The starting design is an 84-residue helical minibinder with no reliably predicted position on its target, endonuclease III from Methanothrix. All structures and binding outcomes here come from computation, not experiment.

Target sequence: MRYGCDELGIYTIILSLEKAKQICIGALGEIDFAPGCYAYTGSARGPGGCKRVDRHIEILQGSRITRRWHIDYLLAQAGLVEVFITRTSRDLECSIAEMVGERLVPIKGFGSSDCRCISHLHYGRDLVSTMAAVSLAHSRAASMTLEPSRE

Starting design: MSEAERFYQELSEIEATPGISLKNLTLALFRVFAKYPPLLFKVYPKKKALEILRKAARGEATKEDIFSFFRKVKKAIKKYIRNQ

Folding the sequences together gives this model.
């Protein structure tokens, strides 16, 4: 699942945990994760943006052991389900995270130290509801980037 | 193969899946919106596309609702391809 460096965008990765897990999230300490789905929203727009998605995949596959961001610790324990991408040069990361949060439960403070969002990681009890929330968020975002508005 | 032709083929493959459950058909709908939103919104009214997506998200879409949407999108894709 590789995305080219010339295709900048905002992504949401859907992960699964089959069993409840207590995971040490770096300086945040141990956090209890319920079984279910987790949606993490990030940007491939910044420096090395496309490499961030590759890095996530490497951690999921067990080929990278470096832990830098909060999400890295969860990726090491979770299974990949799906990736949604809104291809845009616009800074929509917080907007998409907020839209996901309209339907899913935020893991407060996760990945959001530098933005107005409550969280970039959200919990869904089941796959259908998680996919629905993320699909709606990215579809709304994509519809905004496709309108040729002068207003 | 163009993106429009790939989109048409993928919708056809979903429709041809024997005995697909409502759950799996609903997941397939969501994957369509993960993969093709720019093209979908170019060929099909986005308000109508978002309407079926919301209905499915509420658990209110039937198989016929989703298949009807796929048939309408496929028709729109064919028209788009002819006009290229």
């Amino acid at each position: 699942m590789r995305y080219g460096c010339d295709e900048l965008g905002i992504y949401t990765i859907i992960l699964s945990l089959e069993k409840a897990k207590q995971i040490c999230i770096g300086a945040l300490g141990e956090i209890d994760f319920a079984p279910g789905c987790y949606a993490y929203t990030g940007s491939a727009r910044g420096p090395g943006g496309c490499k961030r998605v590759d890095r996530h995949i490497e951690i999921l596959q067990g080929s990278r052991i470096t832990r830098r961001w909060h999400i890295d610790y969860l990726l090491a324990q979770a299974g990949l389900v799906e990736v949604f991408i809104t291809r845009t040069s616009r800074d929509l990361e917080c907007s998409i995270a907020e839209m996901v949060g309209e339907r899913l439960v935020p893991i407060k403070g996760f990945g959001s130290s530098d933005c107005r969002c409550i969280s970039h990681l959200h919990y869904g009890r089941d796959l259908v509801s998680t996919m629905a929330a993320v699909s709606l968020a990215h579809s709304r975002a994509a519809s905004m980037t496709l309108e040729p508005s002068r207003e | 193969m163009s993106e429009a032709e790939r989109f048409y083929q993928e919708l056809s493959e979903i429709e041809a899946t024997p005995g697909i459950s409502l759950k799996n058909l609903t997941l397939a709908l969501f994957r369509v919106f993960a993969k093709y939103p720019p093209l979908l919104f170019k060929v099909y009214p986005k308000k109508k596309a978002l309407e079926i997506l919301r209905k499915a998200a509420r658990g209110e879409a039937t198989k016929e609702d989703i298949f009807s949407f796929f048939r309408k999108v496929k028709k729109a894709i064919k028209k788009y391809i002819r006009n290229q």

Edited positions always belong to the binder.

## Trial 1

Problem: The edits are F to W at position 30 in helix 2, and K to N at 46 and L to I at 53 in helix 3. The old residues' contacts are uncertain. How does predicted binding compare with the start?

Solution: It is worse, so the start is kept. Neither design docks convincingly, so contacts cannot explain the difference.

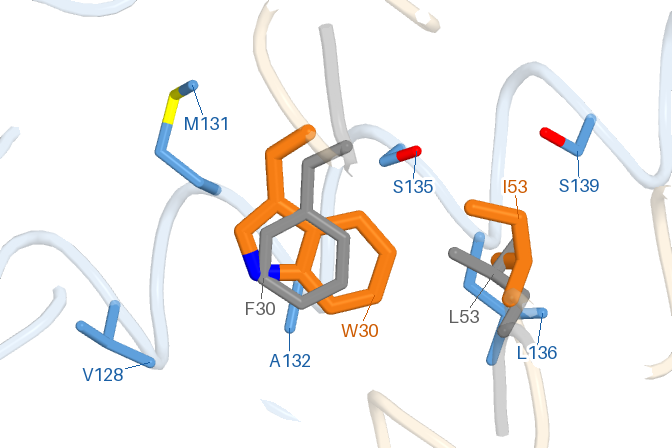
F to W at 30 and L to I at 53 near target M131, S135 and L136, with old side chains gray, new ones orange and target residues blue. Each close-up shows one of several predicted models, with close polar atoms joined by dashes; the text counts only contacts that most of the models share.

## Trial 2

Problem: Does R to E at position 54, a helix 3 site with uncertain contacts, reduce the binder's hold?

Solution: No, the predicted hold becomes far firmer, and the edit is carried forward. E54 rests against target L136 and forms a salt bridge with R140. Reversing the charge probably replaces repulsion from that arginine with attraction.

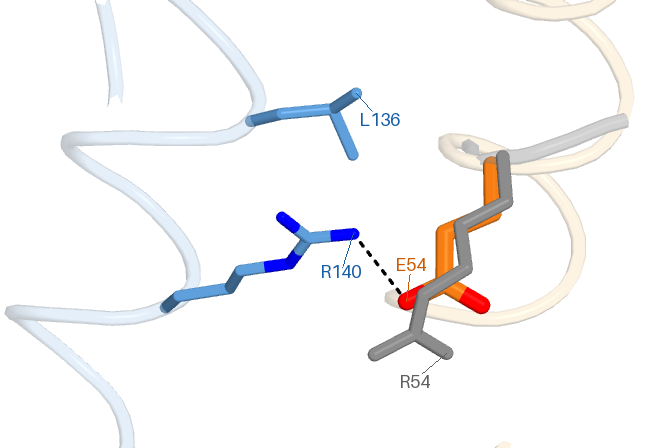
R to E at 54, with target L136 and R140.

## Trial 3

Problem: Binder F30 contacts target M131, A132 and S135; F41 meets S139, A142 and L146; E54 meets L136 and R140. Would a variant with F to D at position 30, F to Q at 41 and E to Y at 54 outcompete the best design so far?

Solution: No, it is predicted to lose badly and has no dependable placement. Losing two aromatic rings and the salt bridge could all contribute.

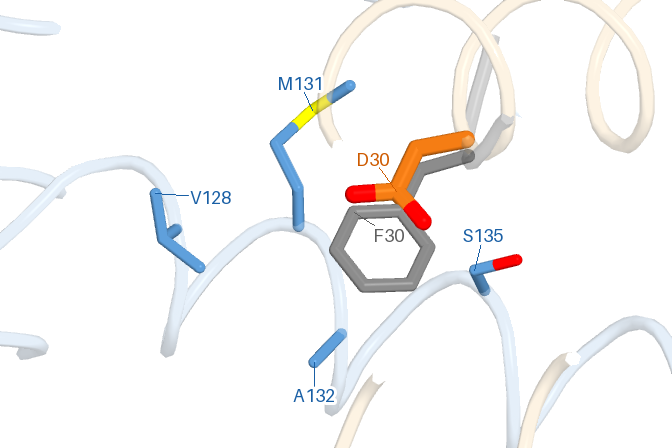
F to D at 30, overlaid on the earlier pose, with target M131, A132 and S135.

## Trial 4

Problem: The edits are P to A at position 37, K to F at 47 and L to F at 50. Of the old residues, only L50 has a steady target partner, S139. Would the complex be more or less stable?

Solution: More stable in the model, so all three are carried forward. F50 spans target S139, R140 and S143, A37 grazes S139 and A142, and F47 makes no lasting contact. Other contacts shift, with binder F30 gaining a backbone hydrogen bond to target S135. The broader ring at 50 may help, but its share is not isolated.

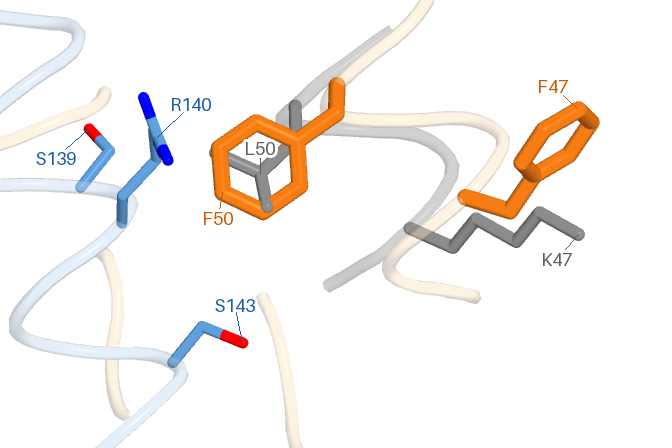
L to F at 50 and K to F at 47, with target S139, R140 and S143.

## Trial 5

Problem: Binder A57, in helix 3, lightly brushes target R103, A132 and L136. True or false: A to Y at position 57 loosens binding relative to the best design so far.

Solution: True, predicted binding is far weaker. Tyrosine presses against all three residues, while binder F41 loses target A142. The bulky ring may lever the binder out of its fit.

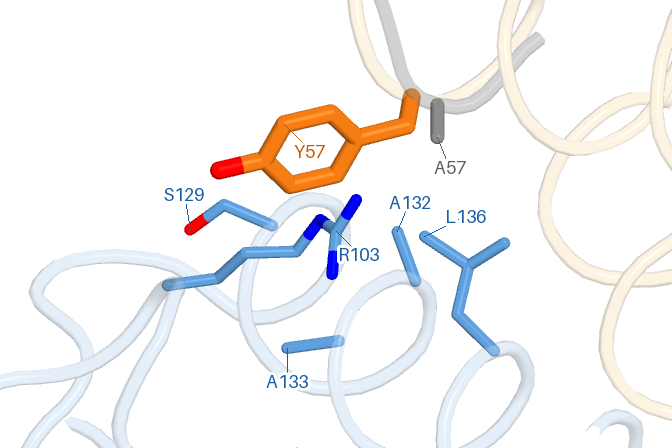
A to Y at 57, with target R103, A132 and L136.

## Trial 6

Problem: Binder L27 lies against target L127, V128 and M131; F50 covers S139, R140 and S143; E54 now only skims L136. Following L to F at position 27, F to W at 50 and E to G at 54, how does binding compare with the best design so far?

Solution: It is predicted to be far worse, with no clear docking position. Larger rings may crowd the interface, and glycine may weaken helix 3.

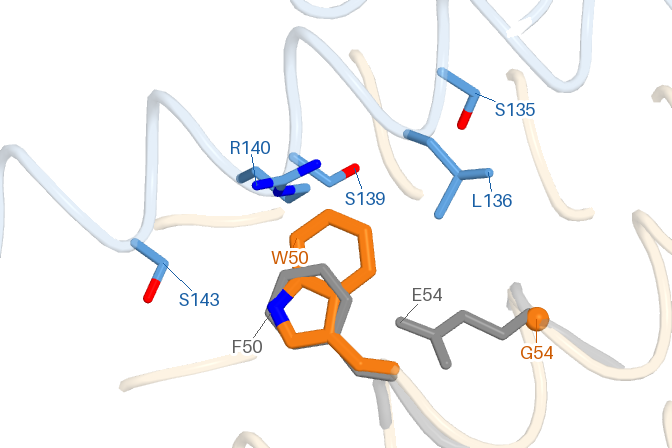
F to W at 50 and E to G at 54, overlaid on the earlier pose, with target L136, S139 and R140.

## Trial 7

Problem: Does F to E at position 50, replacing the ring over target S139, R140 and S143, reduce the binder's hold?

Solution: Yes, the computed hold drops sharply. E50 scarcely reaches target S139, and binder F41 loses target A142. Despite the nearby arginine, this patch seems to prefer a broad nonpolar surface to a negative charge.

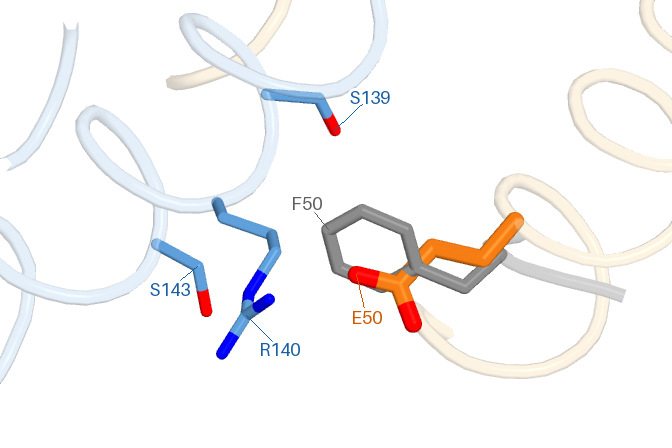
F to E at 50, with target S139, R140 and S143.

## Trial 8

Problem: The sole edit is L to F at position 27, where helix 2 meets target L127, V128 and M131. Would this variant outcompete the best design so far?

Solution: No, it is expected to lose by a wide margin. The ring keeps the same partners, but binder F41 loses target A142. This hydrophobic patch probably selects for shape as well as greasiness.

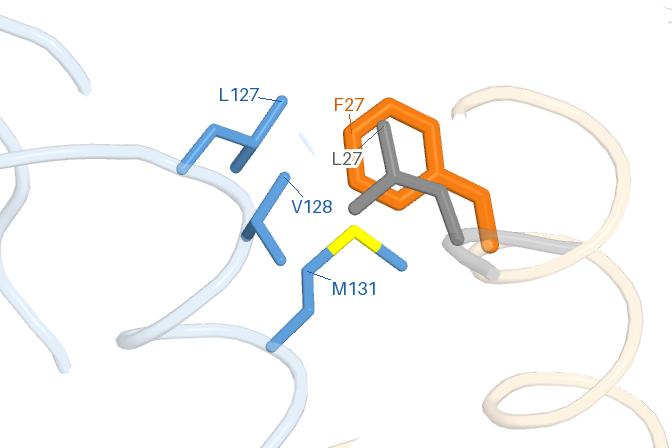
L to F at 27, with target L127, V128 and M131.

## Trial 9

Problem: Binder F30 sits on target M131, A132 and S135, and L53 on L136. With F to Q at position 30, L to I at 53 and F to I at 41, which contacts target A142, S143 and L146, would the complex be more or less stable?

Solution: Far less stable, by prediction, and its arrangement is uncertain. Removing two rings plausibly costs hydrophobic packing, though no single edit can be blamed.

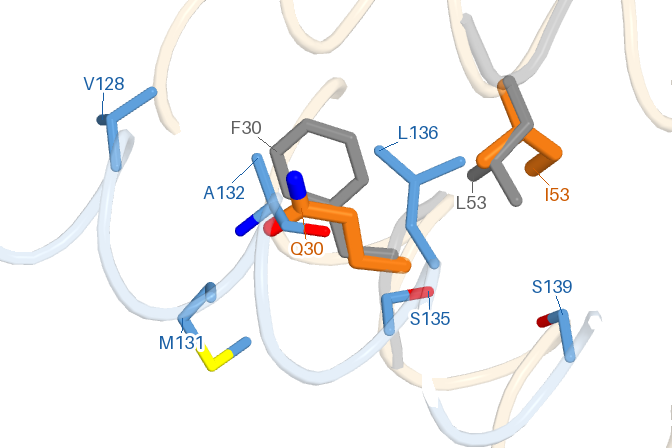
F to Q at 30 and L to I at 53, overlaid on the earlier pose, with target M131, S135 and L136.

## Trial 10

Problem: Binder K23 touches target V128; L27 touches L127, V128 and M131; P38 touches A142. True or false: K to I at position 23, L to I at 27 and P to V at 38 together loosen binding relative to the best design so far.

Solution: True, modelled binding is weaker. I23 only grazes target V128, I27 loses M131, and V38 keeps A142. Thinner packing at 23 and 27 may be responsible.

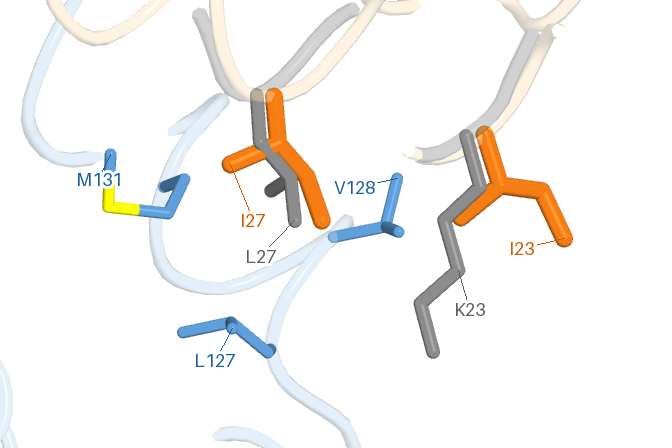
L to I at 27 and K to I at 23, with target L127, V128 and M131.

## Trial 11

Problem: Binder F30 covers target M131, A132 and S135; L53 meets L136; A57 brushes R103, A132 and L136. Following F to D at position 30, L to N at 53 and A to G at 57, how does binding compare with the best design so far?

Solution: Predicted binding is far worse, and no trustworthy pose emerges. Polar side chains probably suit this largely nonpolar surface poorly, and glycine may loosen the helix.

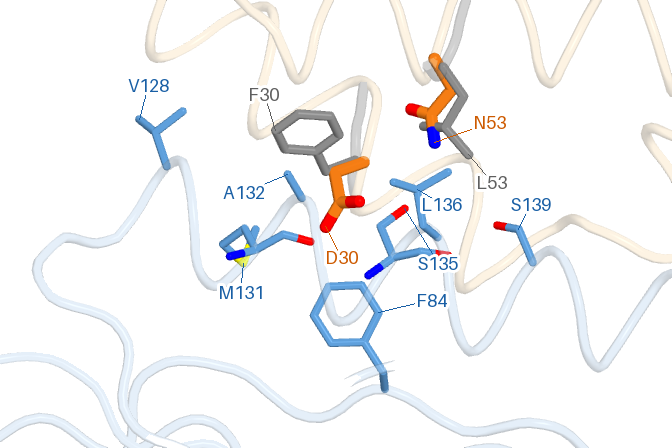
F to D at 30 and L to N at 53, overlaid on the earlier pose, with target M131, A132 and L136.

## Trial 12

Problem: Binder F41, in helix 2, rests on target A142, S143 and L146. Does F to Y at position 41 reduce the binder's hold?

Solution: Yes, the predicted hold is greatly reduced. Y41 keeps those partners and adds a hydrogen bond to the backbone of target S139, so the contacts do not explain the loss. Burying the hydroxyl may cost more than the bond repays.

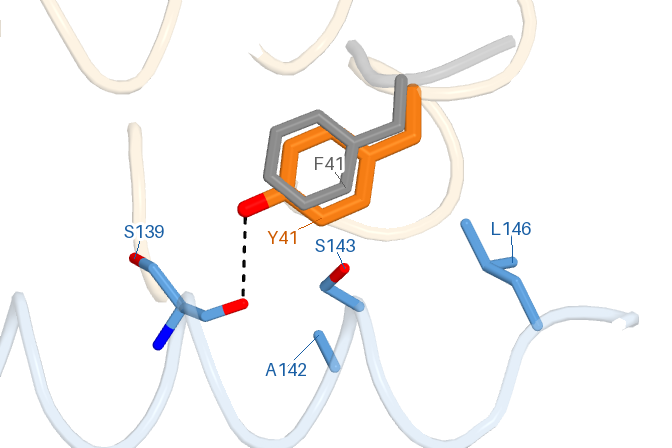
F to Y at 41, with target S139, A142, S143 and L146.

## Trial 13

Problem: Binder L27 contacts target L127, V128 and M131; R31 leans on target E82; A57 skims R103, A132 and L136. Would a variant with L to V at position 27, R to T at 31 and A to L at 57 outcompete the best design so far?

Solution: No, it is predicted to fall far behind and cannot be placed reliably. Shorter side chains at 27 and 31 may lose reach, while leucine may crowd 57.

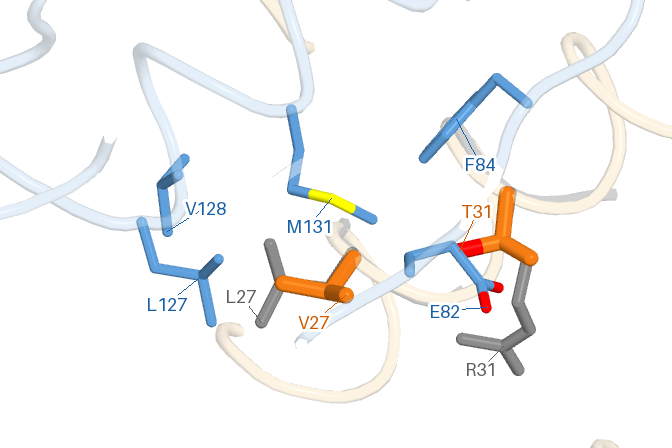
L to V at 27 and R to T at 31, with target E82, L127 and M131.

## Trial 14

Problem: Binder L27 meets target L127, V128 and M131; F33 meets S139; K46 hydrogen-bonds to S143. With L to A at position 27, F to M at 33 and K to M at 46, would the complex be more or less stable?

Solution: Less stable, as computed. A27 retains only target M131, M33 brushes S135 and S139, and M46 touches S143 without the hydrogen bond. Reduced hydrophobic coverage is a plausible cause.

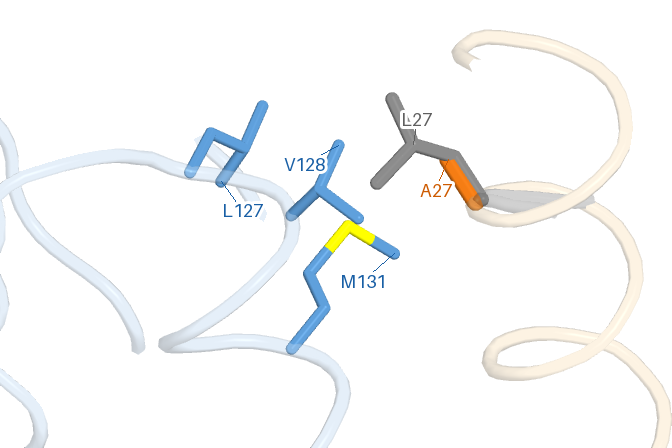
L to A at 27, with target L127, V128 and M131.

## Trial 15

Problem: Binder S21, in a loop, has no steady partner, while F33 touches target S139 and K46 hydrogen-bonds to S143. True or false: S to T at position 21, F to S at 33 and K to V at 46 together loosen binding.

Solution: False; predicted binding is roughly equal, and the edits are not kept. S33 hardly reaches target S139, and T21 and V46 make no lasting contact. The old contacts may be dispensable, or offset by new ones such as binder A34 against target S135.

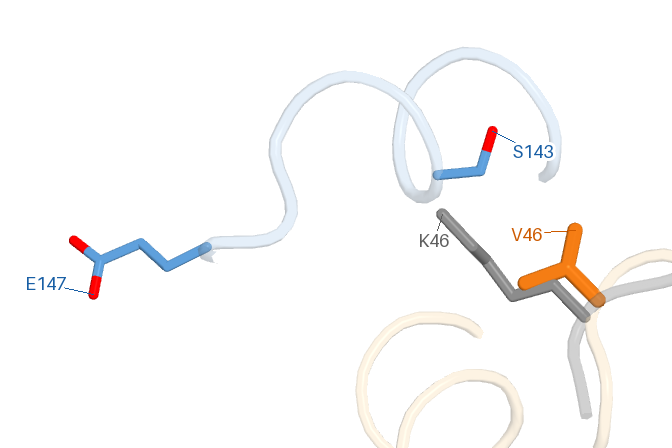
K to V at 46, with target S143 and E147.

## Trial 16

Problem: Binder K23 touches target V128; F41 covers A142, S143 and L146; F50 covers S139, R140 and S143. Following K to Q at position 23, F to L at 41 and F to E at 50, how does binding compare with the best design so far?

Solution: It is far worse in the model. Q23 just brushes target V128, L41 loses L146, and E50 only grazes L136 and R140. The edit at 50, costly alone in trial 7, could account for much of this.

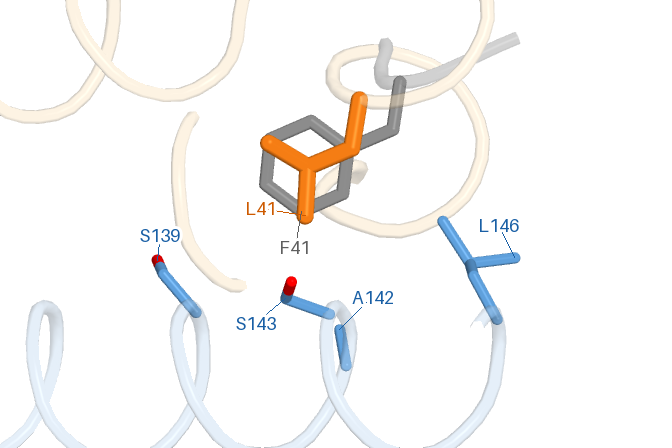
F to L at 41, with target A142, S143 and L146.

## The overall best design

The trial 4 design ranks best, with a confidently modelled interface and far better predicted binding than the start. It carries P to A at position 37, K to F at 47, L to F at 50 and R to E at 54.

Final design: MSEAERFYQELSEIEATPGISLKNLTLALFRVFAKYAPLLFKVYPKFKAFEILEKAARGEATKEDIFSFFRKVKKAIKKYIRNQ

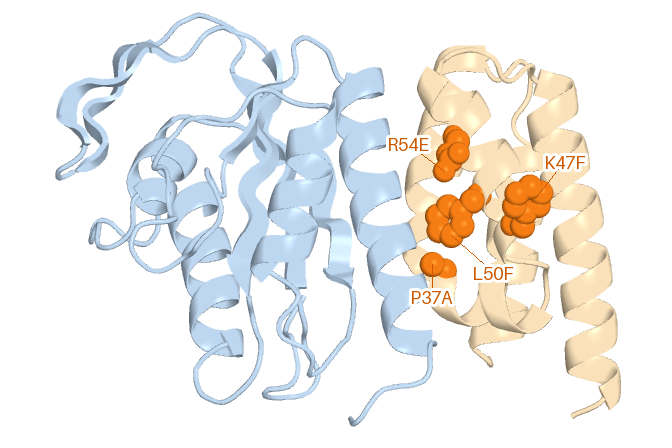
The final complex, with the target pale blue, the binder pale orange and side chains that differ from the start as orange spheres.

## What this target wants

The predictions favor a closely fitted, mostly nonpolar face along the target helix from L127 to L146. On binder helix 2, that means leucine at 27 against target L127, V128 and M131, phenylalanine at 30 against M131, A132 and S135, and phenylalanine at 41 against A142, S143 and L146. Helix 3 adds phenylalanine at 50 across target S139, R140 and S143, and leucine at 53 on L136. Support for positions 30 and 53 comes only from combined edits.

The predictions also favor a small alanine at binder position 57, and glutamate over arginine at 54, although its salt bridge does not persist in the final model. Positions 33 and 46 appear more forgiving. The choices to avoid are phenylalanine at 27, tyrosine at 41 or 57, and glutamate at 50: each alone sharply weakens predicted binding, sometimes despite adding contacts.